# Minibinder design against a Magnetovibrio hemerythrin-like domain-containing protein

Target sequence: MAHEELEWSDKFSTDIVSLDQQHEELIYLSQSLLDTLSDDCAPLPKKQTAFKNLVDHALGHFDYEERIMRNIHYPDYEHHLSEHDDLRKEIGKISESILHGEDVADWKGLVSLVQVWVLRHIVASDTKIREYLRQADMP

Starting minibinder: SPKLSPETREEYFKELKDLLKAVPGDMTDEEFEVIKEMLDKLPSKVFEESMKGMMSILRKRLAQ

Modelled complex:
């Protein structure tokens, strides 16, 4: 029981330690945001800061991962970049609503969609980097 | 909000899954199960508010 989060992280490993550390941080920030939203006493600026932290790390992760994919000559780079660009667009729309709107009525739903889209991307796309590296490493 | 039964949570997940599959983008059942496991950890009040909010947004997008 002591390593449930590690088992979850290993399932989604890219075999690149720095990417995996960023994925773990994204998961942590996503859970921290939901905890903040669960706290009825948390003021709006605290909720907005928690969301901004998640968004900033997601956007930084996309930038860094794109550099890695170029450095390793990842063959599915253009498709992966297209997914990042779609996520950047959706995250941007949601961020504008949350950071400029006072008491956005559906912002728990908006935040949860960001979380769902980021998780889906990690599970569906980032784990494929591992498959490439393992095949390239096998003679 | 009162504590949600597992049956009520499954009803929310069934509807979310249907809405996510109706929006453009490929999502496998295996990918949805990962999402479901993460969302199911939410306390009932946050779970219900998050699910209702997501479904409202998705329904609006499908109505366009």
């Amino acid at each position: 029981m002591a390593h449930e989060e590690l088992e979850w992280s290993d399932k989604f490993s890219t075999d690149i330690v720095s990417l995996d550390q960023q994925h773990e941080e994204l998961i942590y920030l996503s859970q921290s945001l939901l905890d903040t939203l669960s706290d009825d006493c948390a003021p709006l600026p605290k909720k907005q800061t928690a969301f901004k932290n998640l968004v900033d790390h997601a956007l930084g992760h996309f930038d860094y991962e794109e550099r890695i994919m170029r450095n390793i000559h990842y063959p599915d780079y253009e498709h992966h970049l297209s997914e990042h660009d779609d996520l950047r667009k959706e995250i941007g729309k949601i961020s504008e609503s949350i950071l400029h709107g006072e008491d956005v009525a559906d912002w728990k739903g908006l935040v949860s969609l960001v979380q769902v889209w980021v998780l889906r991307h990690i599970v569906a796309s980032d784990t494929k980097i591992r498959e490439y590296l393992r095949q390239a490493d096998m003679p | 909000s009162p504590k949600l039964s597992p049956e009520t949570r499954e009803e929310y997940f069934k509807e979310l899954k249907d809405l996510l599959k109706a929006v453009p983008g490929d999502m496998t059942d295996e990918e949805f199960e990962v999402i479901k496991e993460m969302l199911d950890k939410l306390p009932s009040k946050v779970f219900e508010e998050s699910m209702k909010g997501m479904m409202s947004i998705l329904r609006k997008r499908l109505a366009q």

All structures and outcomes below were computed, so they are plausible predictions that no experiment has checked.

## 1. M27Q + E49K + S56Y

M27Q + E49K + S56Y made predicted binding far weaker. In the starting design, loop residue Met27 had rested against target Arg120, while on helix 3 Glu49 formed a salt bridge with target Lys108 and Ser56 grazed target Asp106. The variant could not be placed reliably. Lysine facing lysine may have been repulsive, but no single substitution could be blamed.

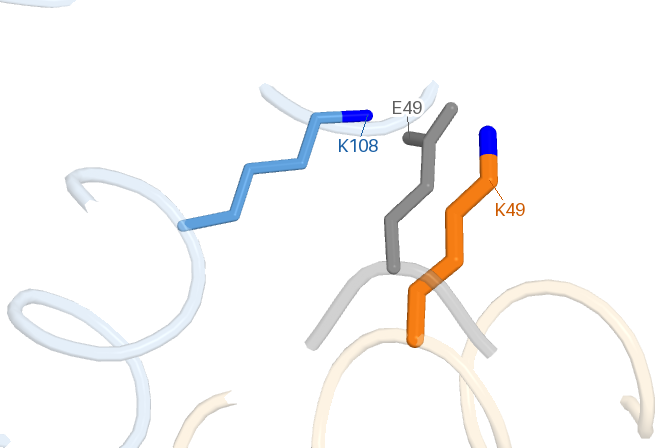
E49K beside target Lys108, with the old side chain gray, the new one orange and target residues blue. The close-ups each come from a single predicted structure, whose polar contacts are dashed; the text goes by what most predictions agree on, which may be fewer bonds.

## 2. R61V

Grafting R61V onto the current lead, still the starting design, loosened its modelled grip. Arg61, late in helix 3, had paired with target Glu90 and lain against target Trp117. Valine, short and uncharged, kept no lasting contact, and the lost salt bridge probably mattered.

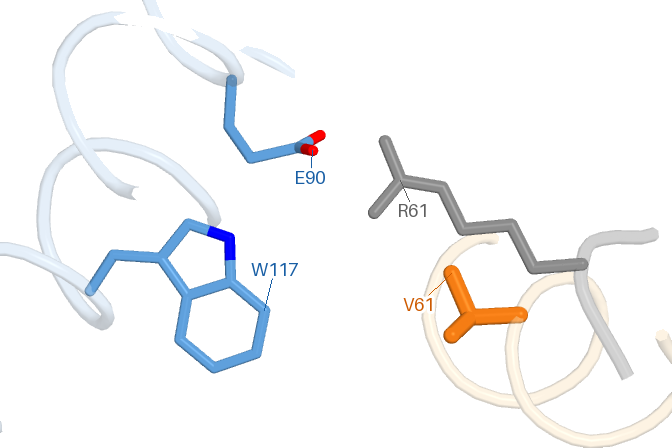
R61V with target Glu90 and Trp117.

## 3. I57D

With I57D, the binder ended up binding worse in the prediction. Ile57 on helix 3 had covered target Asp106, Gly109, Leu110 and Leu113, whereas aspartate kept only Leu113. A carboxylate likely suited neither this mostly nonpolar patch nor the nearby acid.

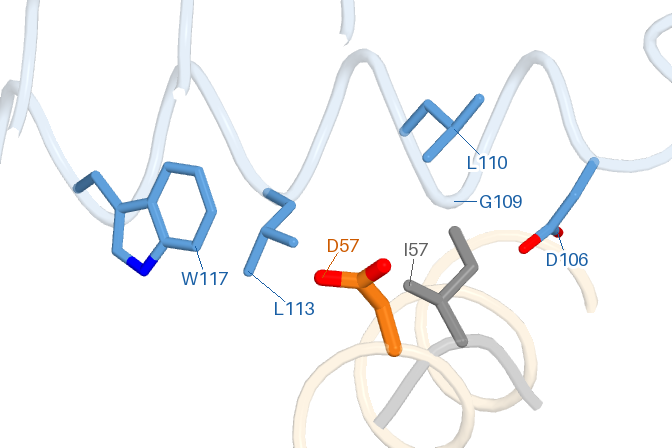
I57D with target Asp106, Gly109, Leu110, Leu113 and Trp117.

## 4. E49V

E49V presumably left the binder on par with the current lead. Valine still leaned on target Lys108 but could not form the salt bridge. New contacts may have compensated: binder Leu20 and Met27 reached target Trp117, and binder Glu31 paired with target Arg120. The substitution was not kept.

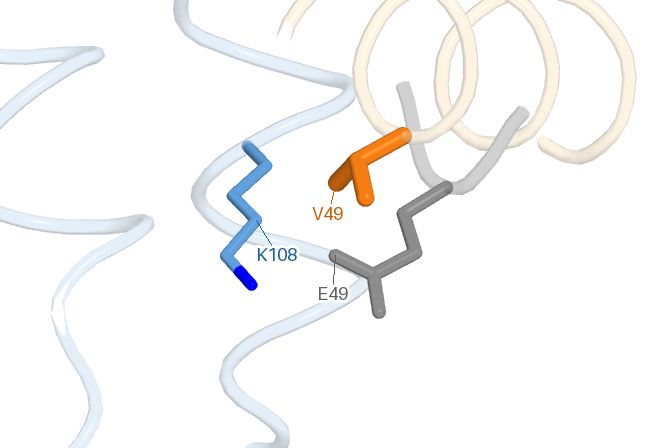
E49V beside target Lys108.

## 5. E31K

The E31K variant showed reduced predicted binding. On helix 2, lysine lay against target Val123 and Ala124 just as glutamate had, but binder Asp26 lost its backbone hydrogen bond to target Arg120. A positive charge near that arginine may have been unfavorable.

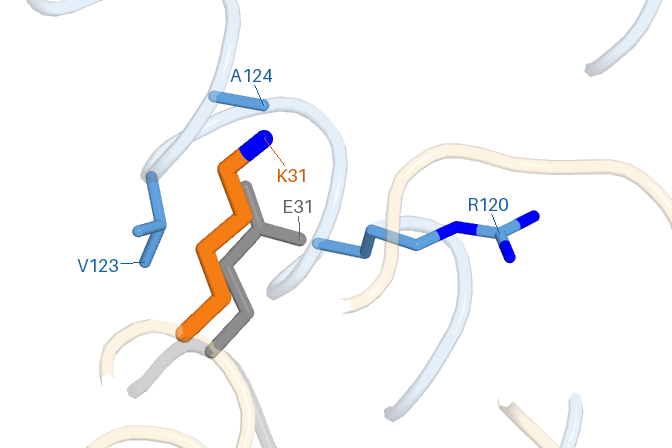
E31K with target Arg120, Val123 and Ala124.

## 6. M27E + K45N + E49Y

M27E + K45N + E49Y made computed binding much weaker. The candidate replaced the methionine lying on target Arg120, the glutamate paired with target Lys108, and a helix 3 lysine that only brushed target Asp40. No trustworthy complex emerged, so the individual effects could not be separated.

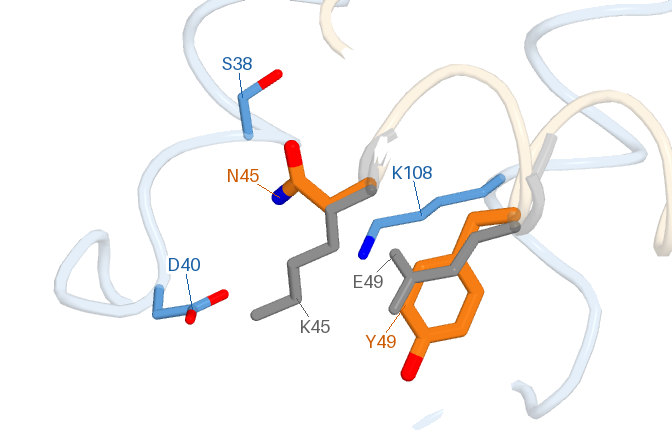
E49Y and K45N laid onto the earlier design's pose, with target Ser38, Asp40 and Lys108.

## 7. E49D

Adding E49D to the current lead improved its predicted grip. Aspartate preserved both the packing and the salt bridge with target Lys108, and binder Ile35 gained contact with target Arg120. The shorter acid may have held the charge pair with less flexibility, although the contacts hardly explained the gain. This candidate became the current lead.

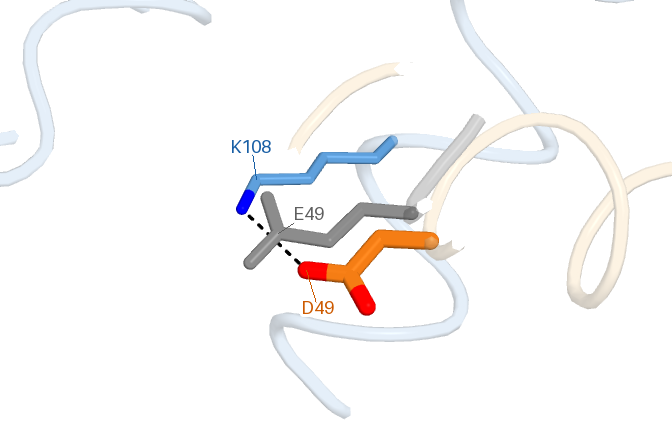
E49D beside target Lys108.

## 8. S50Y

As for S50Y, the binder was predicted to bind worse. Ser50 on helix 3 had hydrogen-bonded to target Ser112, and tyrosine instead spread across target Leu37, Lys108 and Ser112. Despite the wider contact, the ring was probably too bulky for a place where the helices came close.

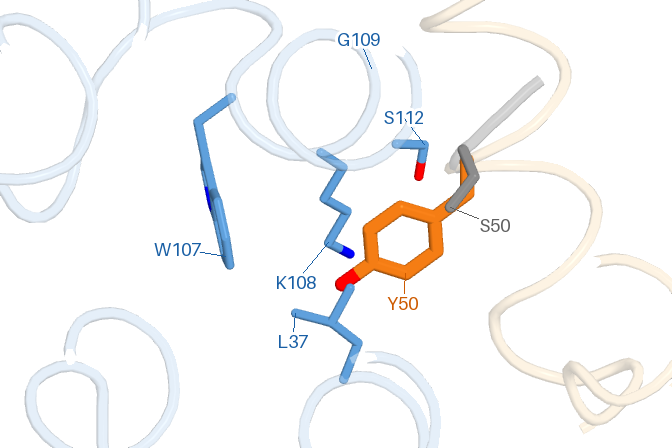
S50Y with target Leu37, Trp107, Lys108, Gly109 and Ser112.

## 9. S50A

S50A presumably made the binder superior to the current lead. Alanine gave up the hydrogen bond and only skimmed target Ser112. Binder Asp49 gained a hydrogen bond to target Ser38 and binder Met54 reached target Val116, while binder Glu31, Leu42 and Val46 lost some packing. Small size and alanine's preference for helices seemed to matter more than the hydroxyl. S50A was carried forward with E49D.

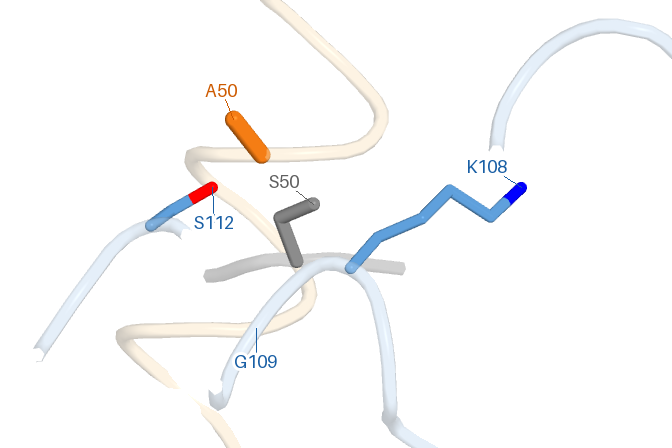
S50A with target Lys108, Gly109 and Ser112.

## 10. R61M

The R61M variant showed poorer modelled binding. Methionine lost arginine's salt bridge to target Glu90 and found no stable partner, while binder Leu20 and Met27 came off target Trp117. Since long and short nonpolar replacements had both done worse, the positive charge appeared to be what counted.

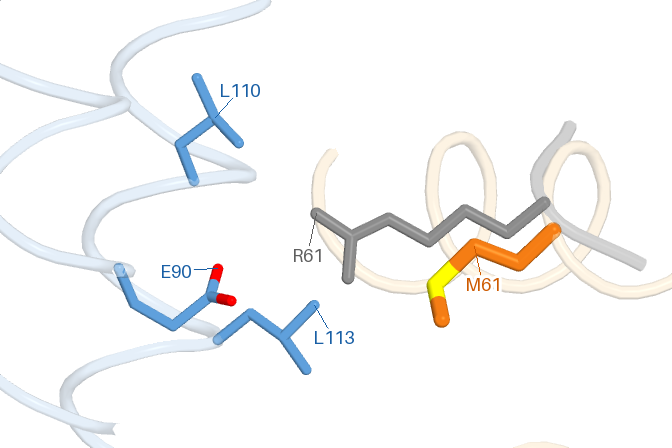
R61M with target Glu90, Leu110 and Leu113.

## 11. L42E + K45R + D49E

L42E + K45R + D49E weakened predicted binding. Position 42, in the loop between helices 2 and 3, touched the target only lightly with either residue. Lys45 had sat near the like-charged target Lys108, whereas arginine grazed target Ser38. Glu49 kept the salt bridge to Lys108 but lost aspartate's packing there and its hydrogen bond to Ser38. That fitted the earlier preference for aspartate, though the other substitutions may have contributed.

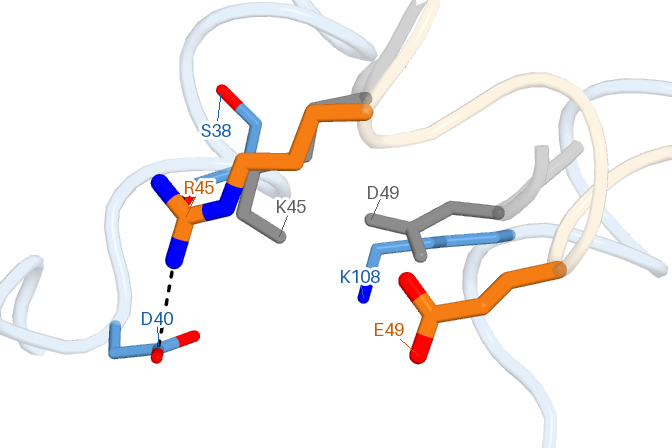
D49E and K45R with target Ser38, Asp40 and Lys108.

## 12. V34T

Introducing V34T left the current lead's computed grip essentially unchanged. Val34 on helix 2 had touched target Phe12 and Val123, and threonine retained only Phe12. Its similar branched shape probably made the hydroxyl tolerable. Valine was retained.

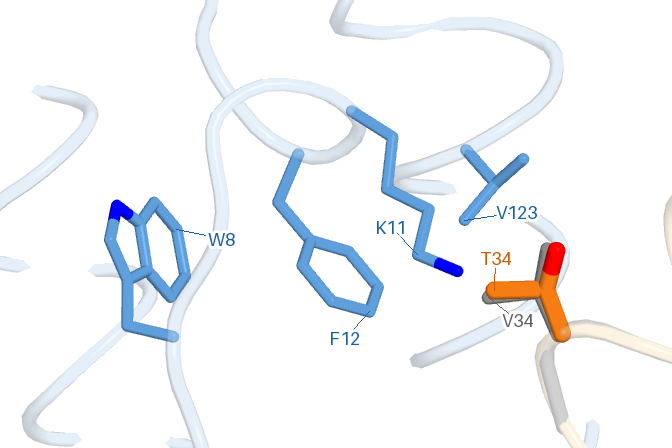
V34T with target Trp8, Lys11, Phe12 and Val123.

## 13. E31D + L42R + S56K

With E31D + L42R + S56K, the binder ended up binding better in the model. Leu42 had only brushed target Gln31 and Leu34, whereas arginine hydrogen-bonded to target Gln31, Ser112 and Gln115. Lys56 formed a salt bridge with target Asp106, where serine had held no steady contact. Asp31 gave up glutamate's salt bridge to target Arg120, and binder Leu20 and Leu39 settled onto target Val116.

The new polar links plausibly outweighed the losses, but this candidate alone could not apportion credit. All three substitutions entered the current lead.

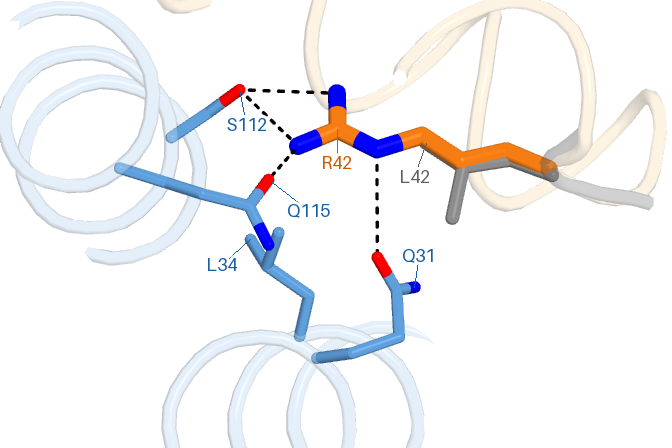
L42R with target Gln31, Leu34, Ser112 and Gln115.

## 14. D26P + M38I + L39F

D26P + M38I + L39F presumably made the binder far inferior to the current lead. Loop residue Asp26 had just reached target Arg120, while Met38 and Leu39 on helix 2 had sat against target Leu119 and Val116, respectively. No dependable binding arrangement was found. Proline could have distorted the loop, or the branched and aromatic replacements could have fitted poorly, but the cause remained unresolved.

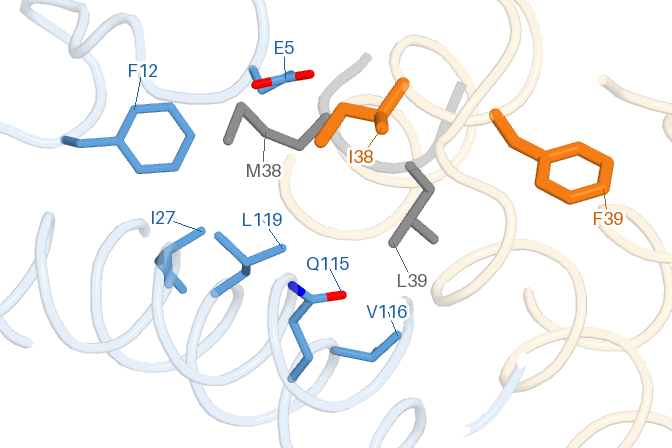
M38I and L39F laid onto the earlier design's pose, with target Glu5, Phe12, Ile27, Gln115, Val116 and Leu119.

## 15. V46T

The V46T variant showed lower predicted affinity. Val46 on helix 3 had lightly touched target Gln31, Leu34, Asp35 and Ser38, and threonine grazed only Gln31 and Leu34. Binder Met27 also lost target Trp117, and binder Met54 lost target Gly109. A hydroxyl near Leu34 may have been unwelcome, but such faint contacts explained little.

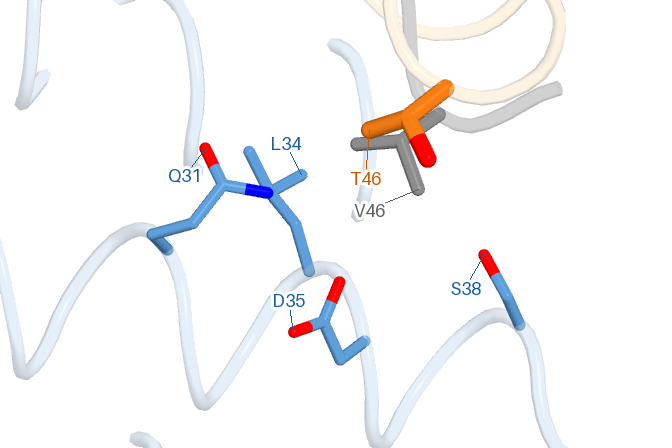
V46T with target Gln31, Leu34, Asp35 and Ser38.

## 16. R42L

R42L made modelled binding weaker. Leucine packed against target Leu34 but could not replace arginine's hydrogen bonds to target Gln31, Ser112 and Gln115. The binder shifted, losing contacts with target Lys11, Gly109 and Trp117. This reversal isolated Arg42 as a contributor, probably because its guanidinium group anchored the loop. Arginine stayed.

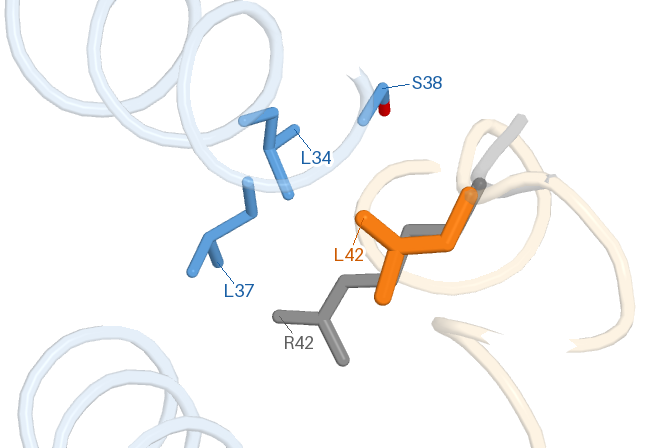
R42L with the old binder laid onto the new pose, showing target Leu34, Leu37 and Ser38.

## The best design

Candidate 13, carrying E31D + L42R + E49D + S50A + S56K, was the best overall. It was predicted to bind far better than the starting design, with a confidently modelled interface.

Its sequence: SPKLSPETREEYFKELKDLLKAVPGDMTDEDFEVIKEMLDKRPSKVFEDAMKGMMKILRKRLAQ

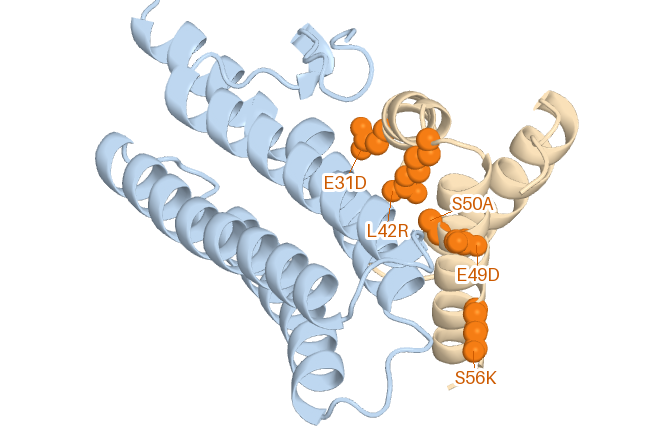
The whole final complex, with the target pale blue, the binder pale orange and side chains that differ from the start as orange spheres.

## What the predictions favored

The interface centered on nonpolar side chains covering the target helix from Gly109 to Val123. Binder Met54, Ile57 and Leu58 covered its Gly109 to Leu113 stretch, while binder Leu20, Met27, Val34, Ile35, Met38 and Leu39 covered Val116 to Val123. Of these, only positions 34 and 57 were changed alone: 34 tolerated threonine, and 57 preferred isoleucine to aspartate.

Around this core, the predictions favored matched polar partners: Arg42 for target Gln31, Ser112 and Gln115, Arg61 for target Glu90, and Asp49 for target Lys108. Binder Lys56 also paired with target Asp106, although its separate benefit was untested. Position 50 did best with a small alanine, and position 46 preferred valine to threonine.

The predictions argued against bulk at binder position 50, an acid at 57, lysine at 31, and nonpolar replacements for either Arg42 or Arg61. Every candidate that altered binder Met27 or Met38 fared far worse, but always alongside other substitutions, so those positions warranted caution without being shown to be essential.